The starting design is a 92-residue minibinder that sets several strands, their loops and a helix against a transcriptional repressor from Candidatus Saccharibacteria.

Target sequence: MNDTLRTLETILRKHQLHITKPRRTVFTALYDQPPCYVSELIRATTPSINRVSVYRTVELFERLGIVHVVPVGWKHKIELSDTFSKHHHHATCRQCGRVIDLPENHTLERLIASIAAEYHIHSPSHILEIQGICTRCAQTKKS

Starting design: MNIERRVDLPDGSSLLVRPDPDDDDIIVVRWRPADGGPIVTGHVFFGRSGNVTIQMDDREVSDESNAIAADMIAAARDMHAEVRARLRRAAQ

The two are predicted to dock like this:
Amino acid sequence: MNDTLRTLETILRKHQLHITKPRRTVFTALYDQPPCYVSELIRATTPSINRVSVYRTVELFERLGIVHVVPVGWKHKIELSDTFSKHHHHATCRQCGRVIDLPENHTLERLIASIAAEYHIHSPSHILEIQGICTRCAQTKKS
Amino acid sequence: MNIERRVDLPDGSSLLVRPDPDDDDIIVVRWRPADGGPIVTGHVFFGRSGNVTIQMDDREVSDESNAIAADMIAAARDMHAEVRARLRRAAQ
């Protein structure tokens, strides 16, 4: 946690910002117990900060690359970027919206790291989203 | 702010659109299905960076709910522009 808070502070300072109570509170909630949606994040941070502060902090964090927004149909999942937490690779069914967590693949991770190094990308992060039709929906469409 | 709009959709359903009382960048949209089923409430948040998010009560992701969300966002965008315009005039 202390190393991740230092990283957060470094990113904020690059943008002439500081760690504030709402920013620390939202970051800690996402790190300790990753919520999927804003309502879960609000529940985890009450009564320390209000709902508007949560919305504005998530907006700031997305702009700065601290969080990623993972689309699931009309819903949006909020998660910390690779800098702060484990990679999450997802497959999403475009018919029912089910999100399938994909297992870690060390060969893929090595390849991505190699590409980043080749192009001199420092502190790289990435998202992998596979979209298609899940087995349940494919079986239901048999007519 | 005391504005409200009704948007009638081609399938016979309708949207009732109004600003959130607590935040100028949140628009509340109520969808009334044509068949008289339960009203669905959505909250559309317009971020300063141009990001748009929606939360819809008691709904799983589906082709139907994706279509409803798209209609809600479109109607909310028009209302949000009106809210911003009114706020701009009031600040003069």

Binder Asp23, Asp25, Ile26 and Phe45 face the target helix carrying Val52, Tyr55 and Arg56. Binder Ile54, Met56, Ser65, Asn66 and Ala69 gather around Trp74 in a target loop. All structures here are computed, and every statement about binding is a prediction from a modeled interface, not a measurement.

The first design makes D63L in the binder's helix, where Asp63 has no consistent target contact. It scores below the start, which remains the working design. The model cannot place the variant reliably, so contacts offer no explanation.

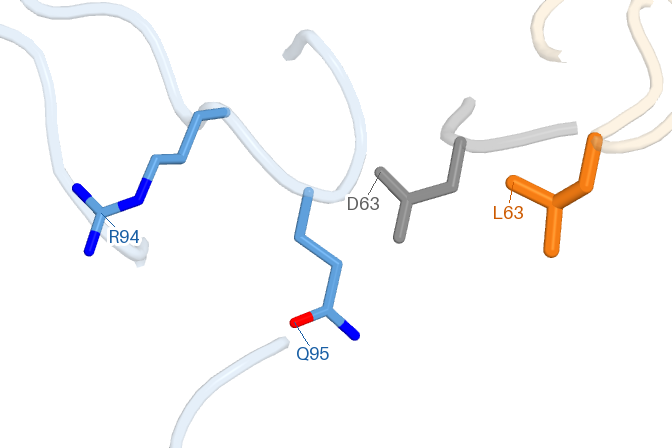
D63L overlaid on the earlier pose near target Arg94 and Gln95, with the old side chain gray, the new one orange and target residues blue. Only one of the repeated predictions is pictured each time, with dashes for its possible hydrogen bonds; a bond that most other predictions lack is treated as absent in the text.

E60L replaces a loop glutamate that grazes target Trp74 and Lys75. Predicted affinity falls, and the mutation is dropped. This pose is also uncertain, leaving the cause open.

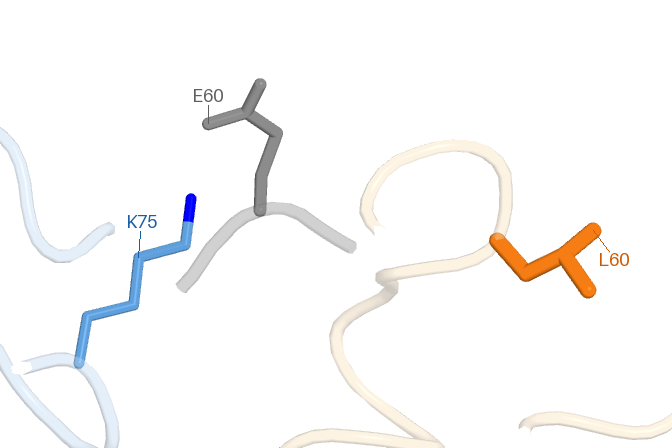
E60L overlaid on the earlier pose, beside target Lys75.

On the binder's fifth strand, T53W replaces a threonine resting against target His76. By the model, this design is far more likely to bind, and it becomes the working design. Tryptophan keeps the His76 contact and reaches target Tyr55, Val58 and Glu59, so its broad ring probably fills space that threonine leaves empty.

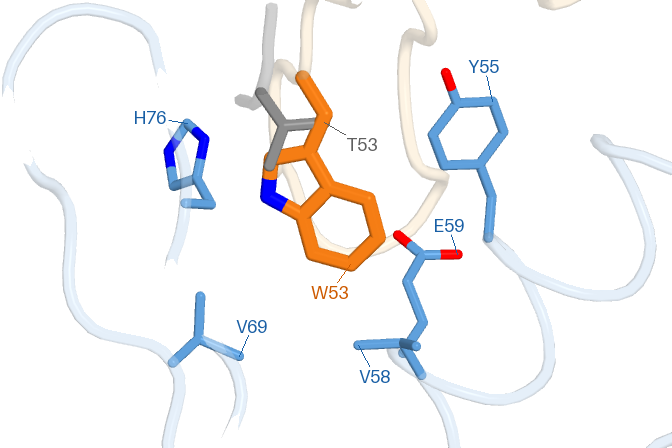
T53W among target Tyr55, Val58, Glu59, Val69 and His76.

R59V changes a loop arginine that now only brushes target Trp74 and Lys75. The design scores about level with the working design and is not kept. Valine leans on target Trp74 while binder Ser65 loses its packing there, perhaps an even trade.

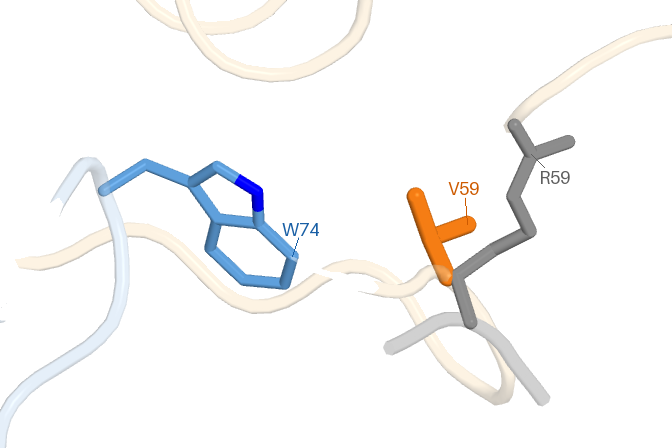
R59V beside target Trp74.

Binder Met56, on the fifth strand, lies against target Trp74. With M56R, predicted affinity falls sharply, so methionine stays. Arginine hardly reaches the ring, and its charged end is probably a poor substitute for flexible nonpolar packing.

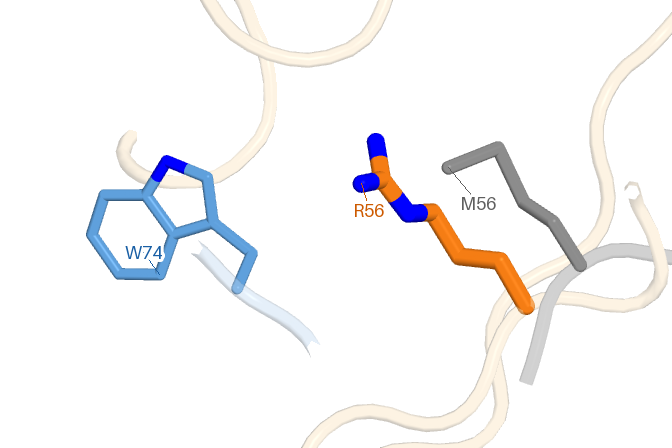
M56R beside target Trp74.

S62D alters a loop serine with no regular partner on the target. Predicted binding is essentially unchanged, and serine is retained. Aspartate skims target Gln95, while around target Trp74 the binder gains a backbone hydrogen bond from Glu60 and loses contacts from Val61 and Ser65.

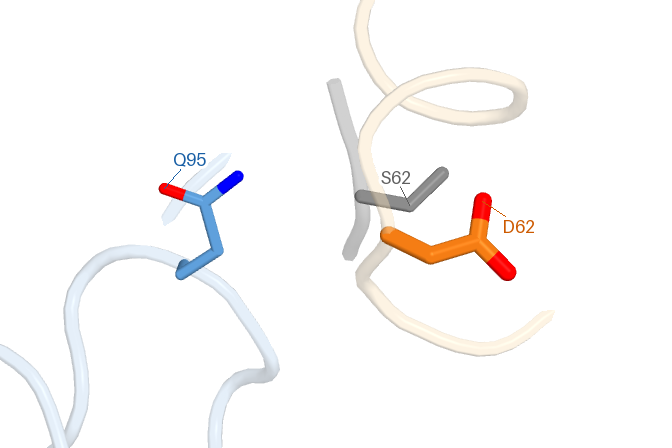
S62D near target Gln95.

In the binder's helix, N66R replaces an asparagine that hydrogen-bonds to the backbone of target Trp74. This design scores far below the working design. Arginine makes only glancing contact with target Gly73 and Trp74, and seems too long to reproduce the short amide's bond.

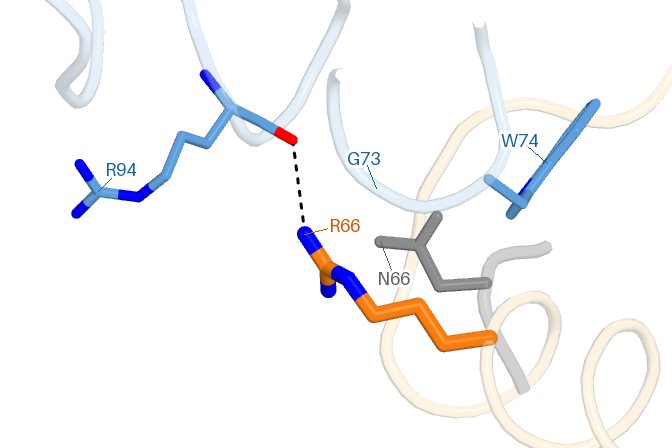
N66R with target Gly73, Trp74 and Arg94.

Q55D changes a fifth-strand glutamine that touches target Ser39. Predicted affinity rises, and the mutation joins T53W in the working design. Aspartate contacts target Ser39 and Ile42 and forms a salt bridge with target Arg51. That pairing likely outweighs a lost bridge between binder Glu60 and target Lys75.

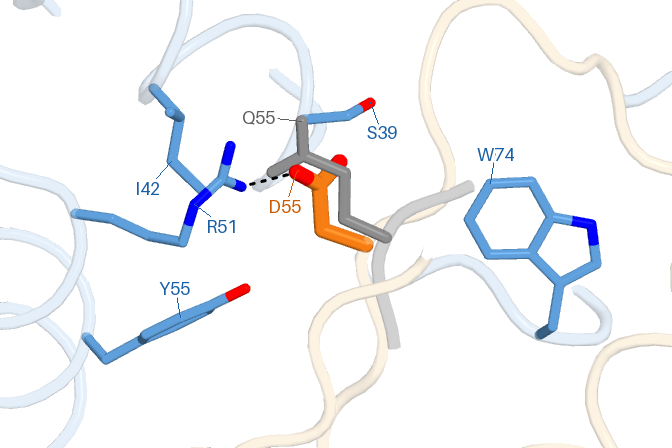
Q55D with target Ser39, Ile42, Arg51, Tyr55 and Trp74.

D23A removes a loop aspartate that touches target Val52 and forms a salt bridge with target Arg56. The result scores above the working design and replaces it. Alanine keeps the Val52 contact, while binder Ile26 now meets target Arg51 and binder Asn51 hydrogen-bonds to target Glu59. A small nonpolar group may suit the valine better, especially since binder Asp25 already pairs with Arg56.

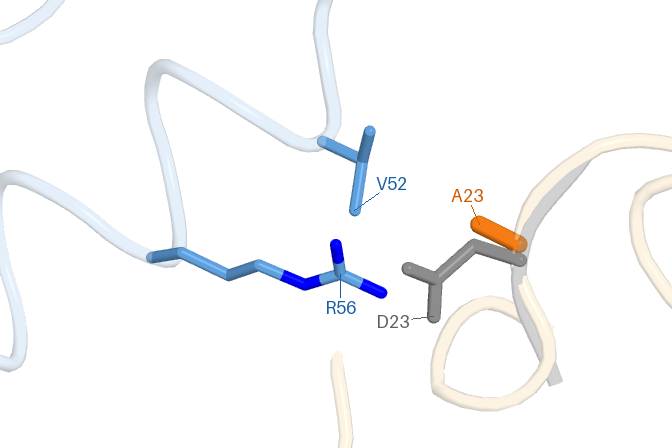
D23A beside target Val52 and Arg56.

D55F puts an aromatic ring in place of the aspartate contacting target Ser39 and Arg51. The model finds this design much less likely to bind. Phenylalanine settles against target Tyr55, which apparently cannot make up for the lost salt bridge.

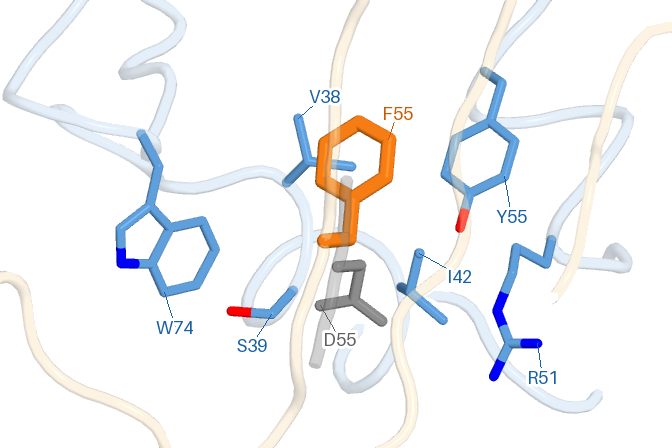
D55F among target Val38, Ser39, Ile42, Arg51, Tyr55 and Trp74.

A69Y enlarges a helix alanine that sits against target Trp74. Predicted affinity falls steeply. Tyrosine touches target Trp74 and Lys75, but contacts shift elsewhere, and binder Ser49 and Asn51 lose interactions with target Glu59. The added bulk may push the binder out of its seat.

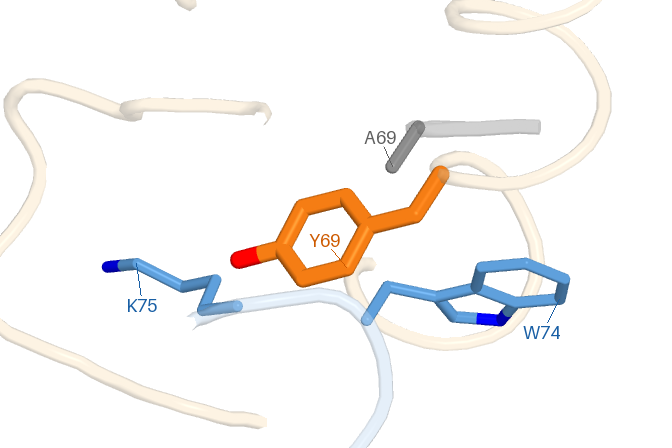
A69Y beside target Trp74 and Lys75.

On the fourth strand, F45Y adds a hydroxyl to a ring lying against target Tyr55, Arg56 and Glu59. The prediction hardly moves, and phenylalanine stays. Tyrosine preserves these contacts and hydrogen-bonds to Glu59, a bond that may only repay the cost of displacing water.

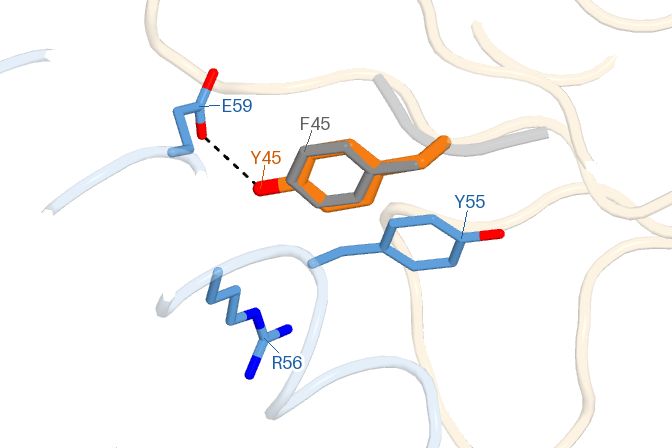
F45Y with target Tyr55, Arg56 and Glu59.

F45L exchanges that same ring for a branched aliphatic side chain. The design scores far below the working design. Leucine touches target Val52 and Tyr55 but loses Arg56 and Glu59, suggesting that this site needs a wide, flat surface as well as hydrophobicity.

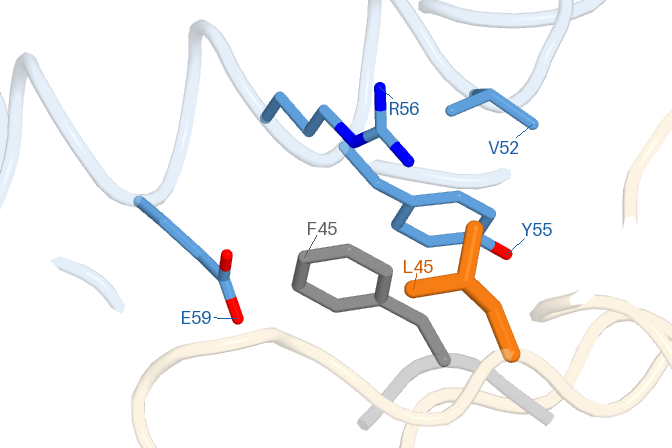
F45L with target Val52, Tyr55, Arg56 and Glu59.

M56Y returns to the methionine against target Trp74. Binding becomes far less likely, by the model. Tyrosine contacts target Lys75 instead, and binder Ser65 and Asn66 lose their hydrogen bonds to Trp74. Like arginine, it seems unable to match methionine's fit against the tryptophan.

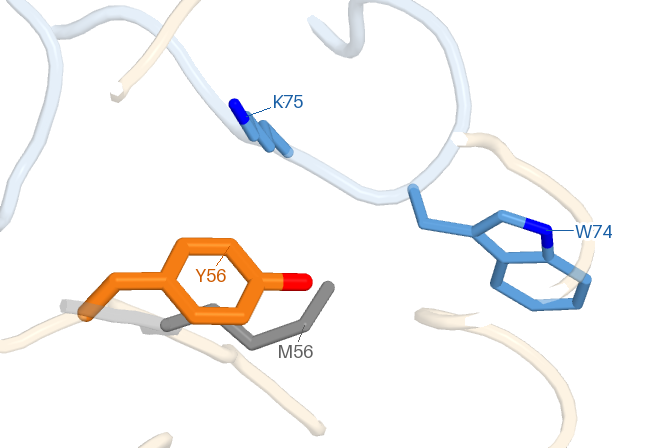
M56Y beside target Trp74 and Lys75.

F45D places an acid where phenylalanine covers target Tyr55, Arg56 and Glu59. There is a large fall in predicted affinity. Aspartate forms a salt bridge with target Arg56, but binder Asp25 loses its own, so the ring's packing is probably given up for little electrostatic gain.

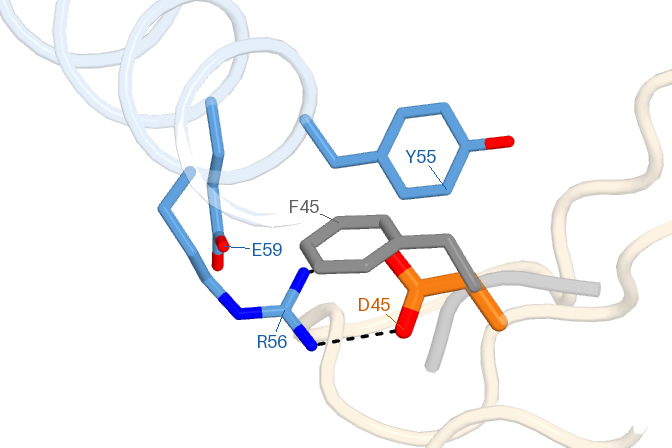
F45D with target Tyr55, Arg56 and Glu59.

D25N neutralizes the loop aspartate paired with target Arg56. This design scores below the working design. Asparagine only brushes target Val52 and Arg56, and binder Phe45 loses contact with that arginine. Because the amide and acid are similar in shape, charge is the likely difference.

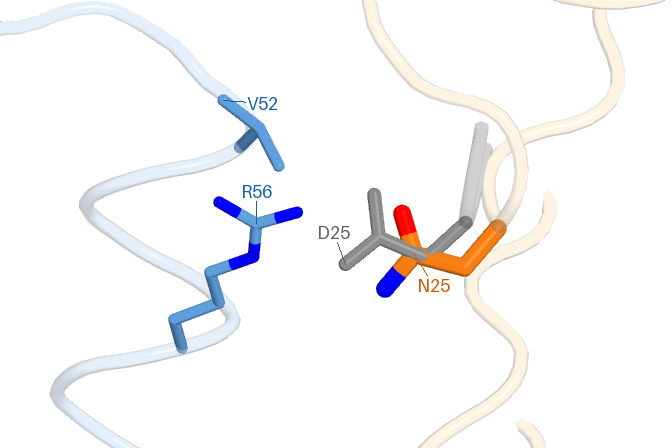
D25N near target Val52 and Arg56.

W53A cuts back the tryptophan spanning target Tyr55, Val58, Glu59, Val69 and His76. The model rates the design less likely to bind. Alanine reaches only Tyr55, which, together with the threonine comparison, suggests that this site rewards a large side chain.

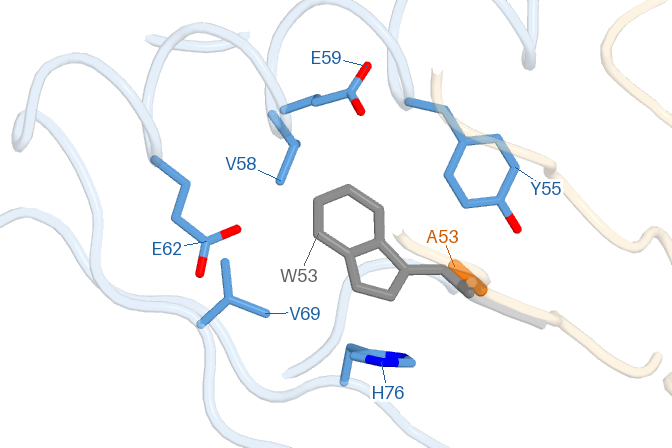
W53A among target Tyr55, Val58, Glu59, Glu62, Val69 and His76.

A69G removes the methyl group that meets target Trp74. Predicted affinity falls a long way. Glycine makes no lasting target contact and may also loosen the binder's helix. With tyrosine disfavored too, the space appears sized for a small side chain.

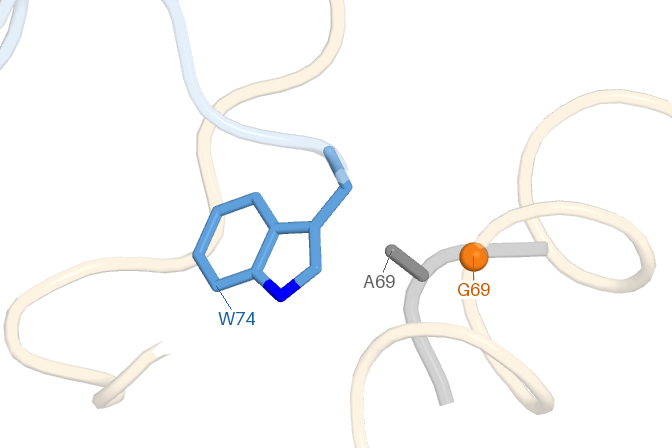
A69G beside target Trp74.

On the third strand, I26V shortens an isoleucine touching target Arg51, Val52 and Tyr55. The design scores about the same as the working design, and isoleucine stays. Valine retains only the Tyr55 contact, so the others probably contribute little.

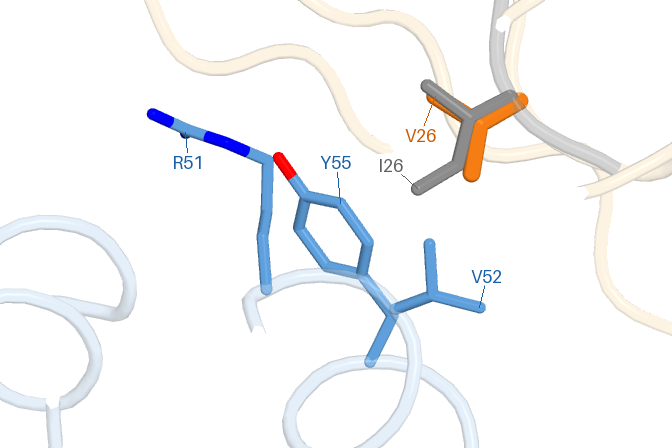
I26V with target Arg51, Val52 and Tyr55.

The best design overall carries T53W, Q55D and D23A. It scores far above the start, and its interface is predicted with confidence.

Final design: MNIERRVDLPDGSSLLVRPDPDADDIIVVRWRPADGGPIVTGHVFFGRSGNVWIDMDDREVSDESNAIAADMIAAARDMHAEVRARLRRAAQ

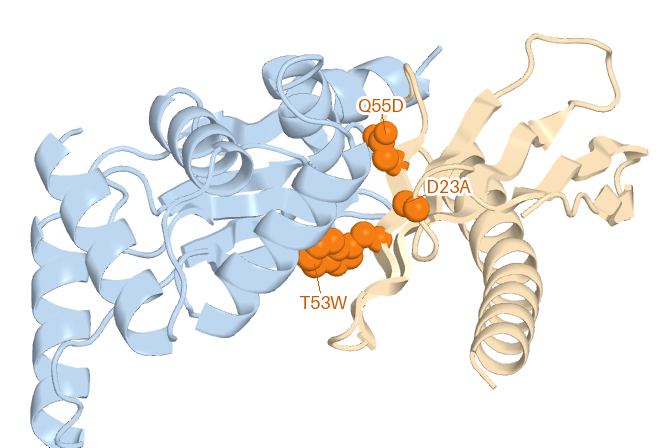
The final complex, with the target pale blue, the binder pale orange and the side chains from D23A, T53W and Q55D as orange spheres.

Along the target helix, the predictions favor broad aromatic side chains on the binder: tryptophan at 53, reaching from target Tyr55 to His76, and phenylalanine or tyrosine at 45. They favor aspartates at binder positions 25 and 55, paired with target Arg56 and Arg51, respectively. Binder position 23 does better with alanine against target Val52, and position 26 accepts isoleucine or valine.

Around target Trp74, the predictions favor a close fit from the binder's flexible Met56, small Ala69 and hydrogen-bonding Asn66. The binder changes to avoid are arginine or tyrosine at 56, arginine at 66, tyrosine or glycine at 69, loss of the rings at 45 and 53, and loss of the acids at 25 and 55. Leucine at 60 or 63 is also disfavored, though the modeled structures do not show why.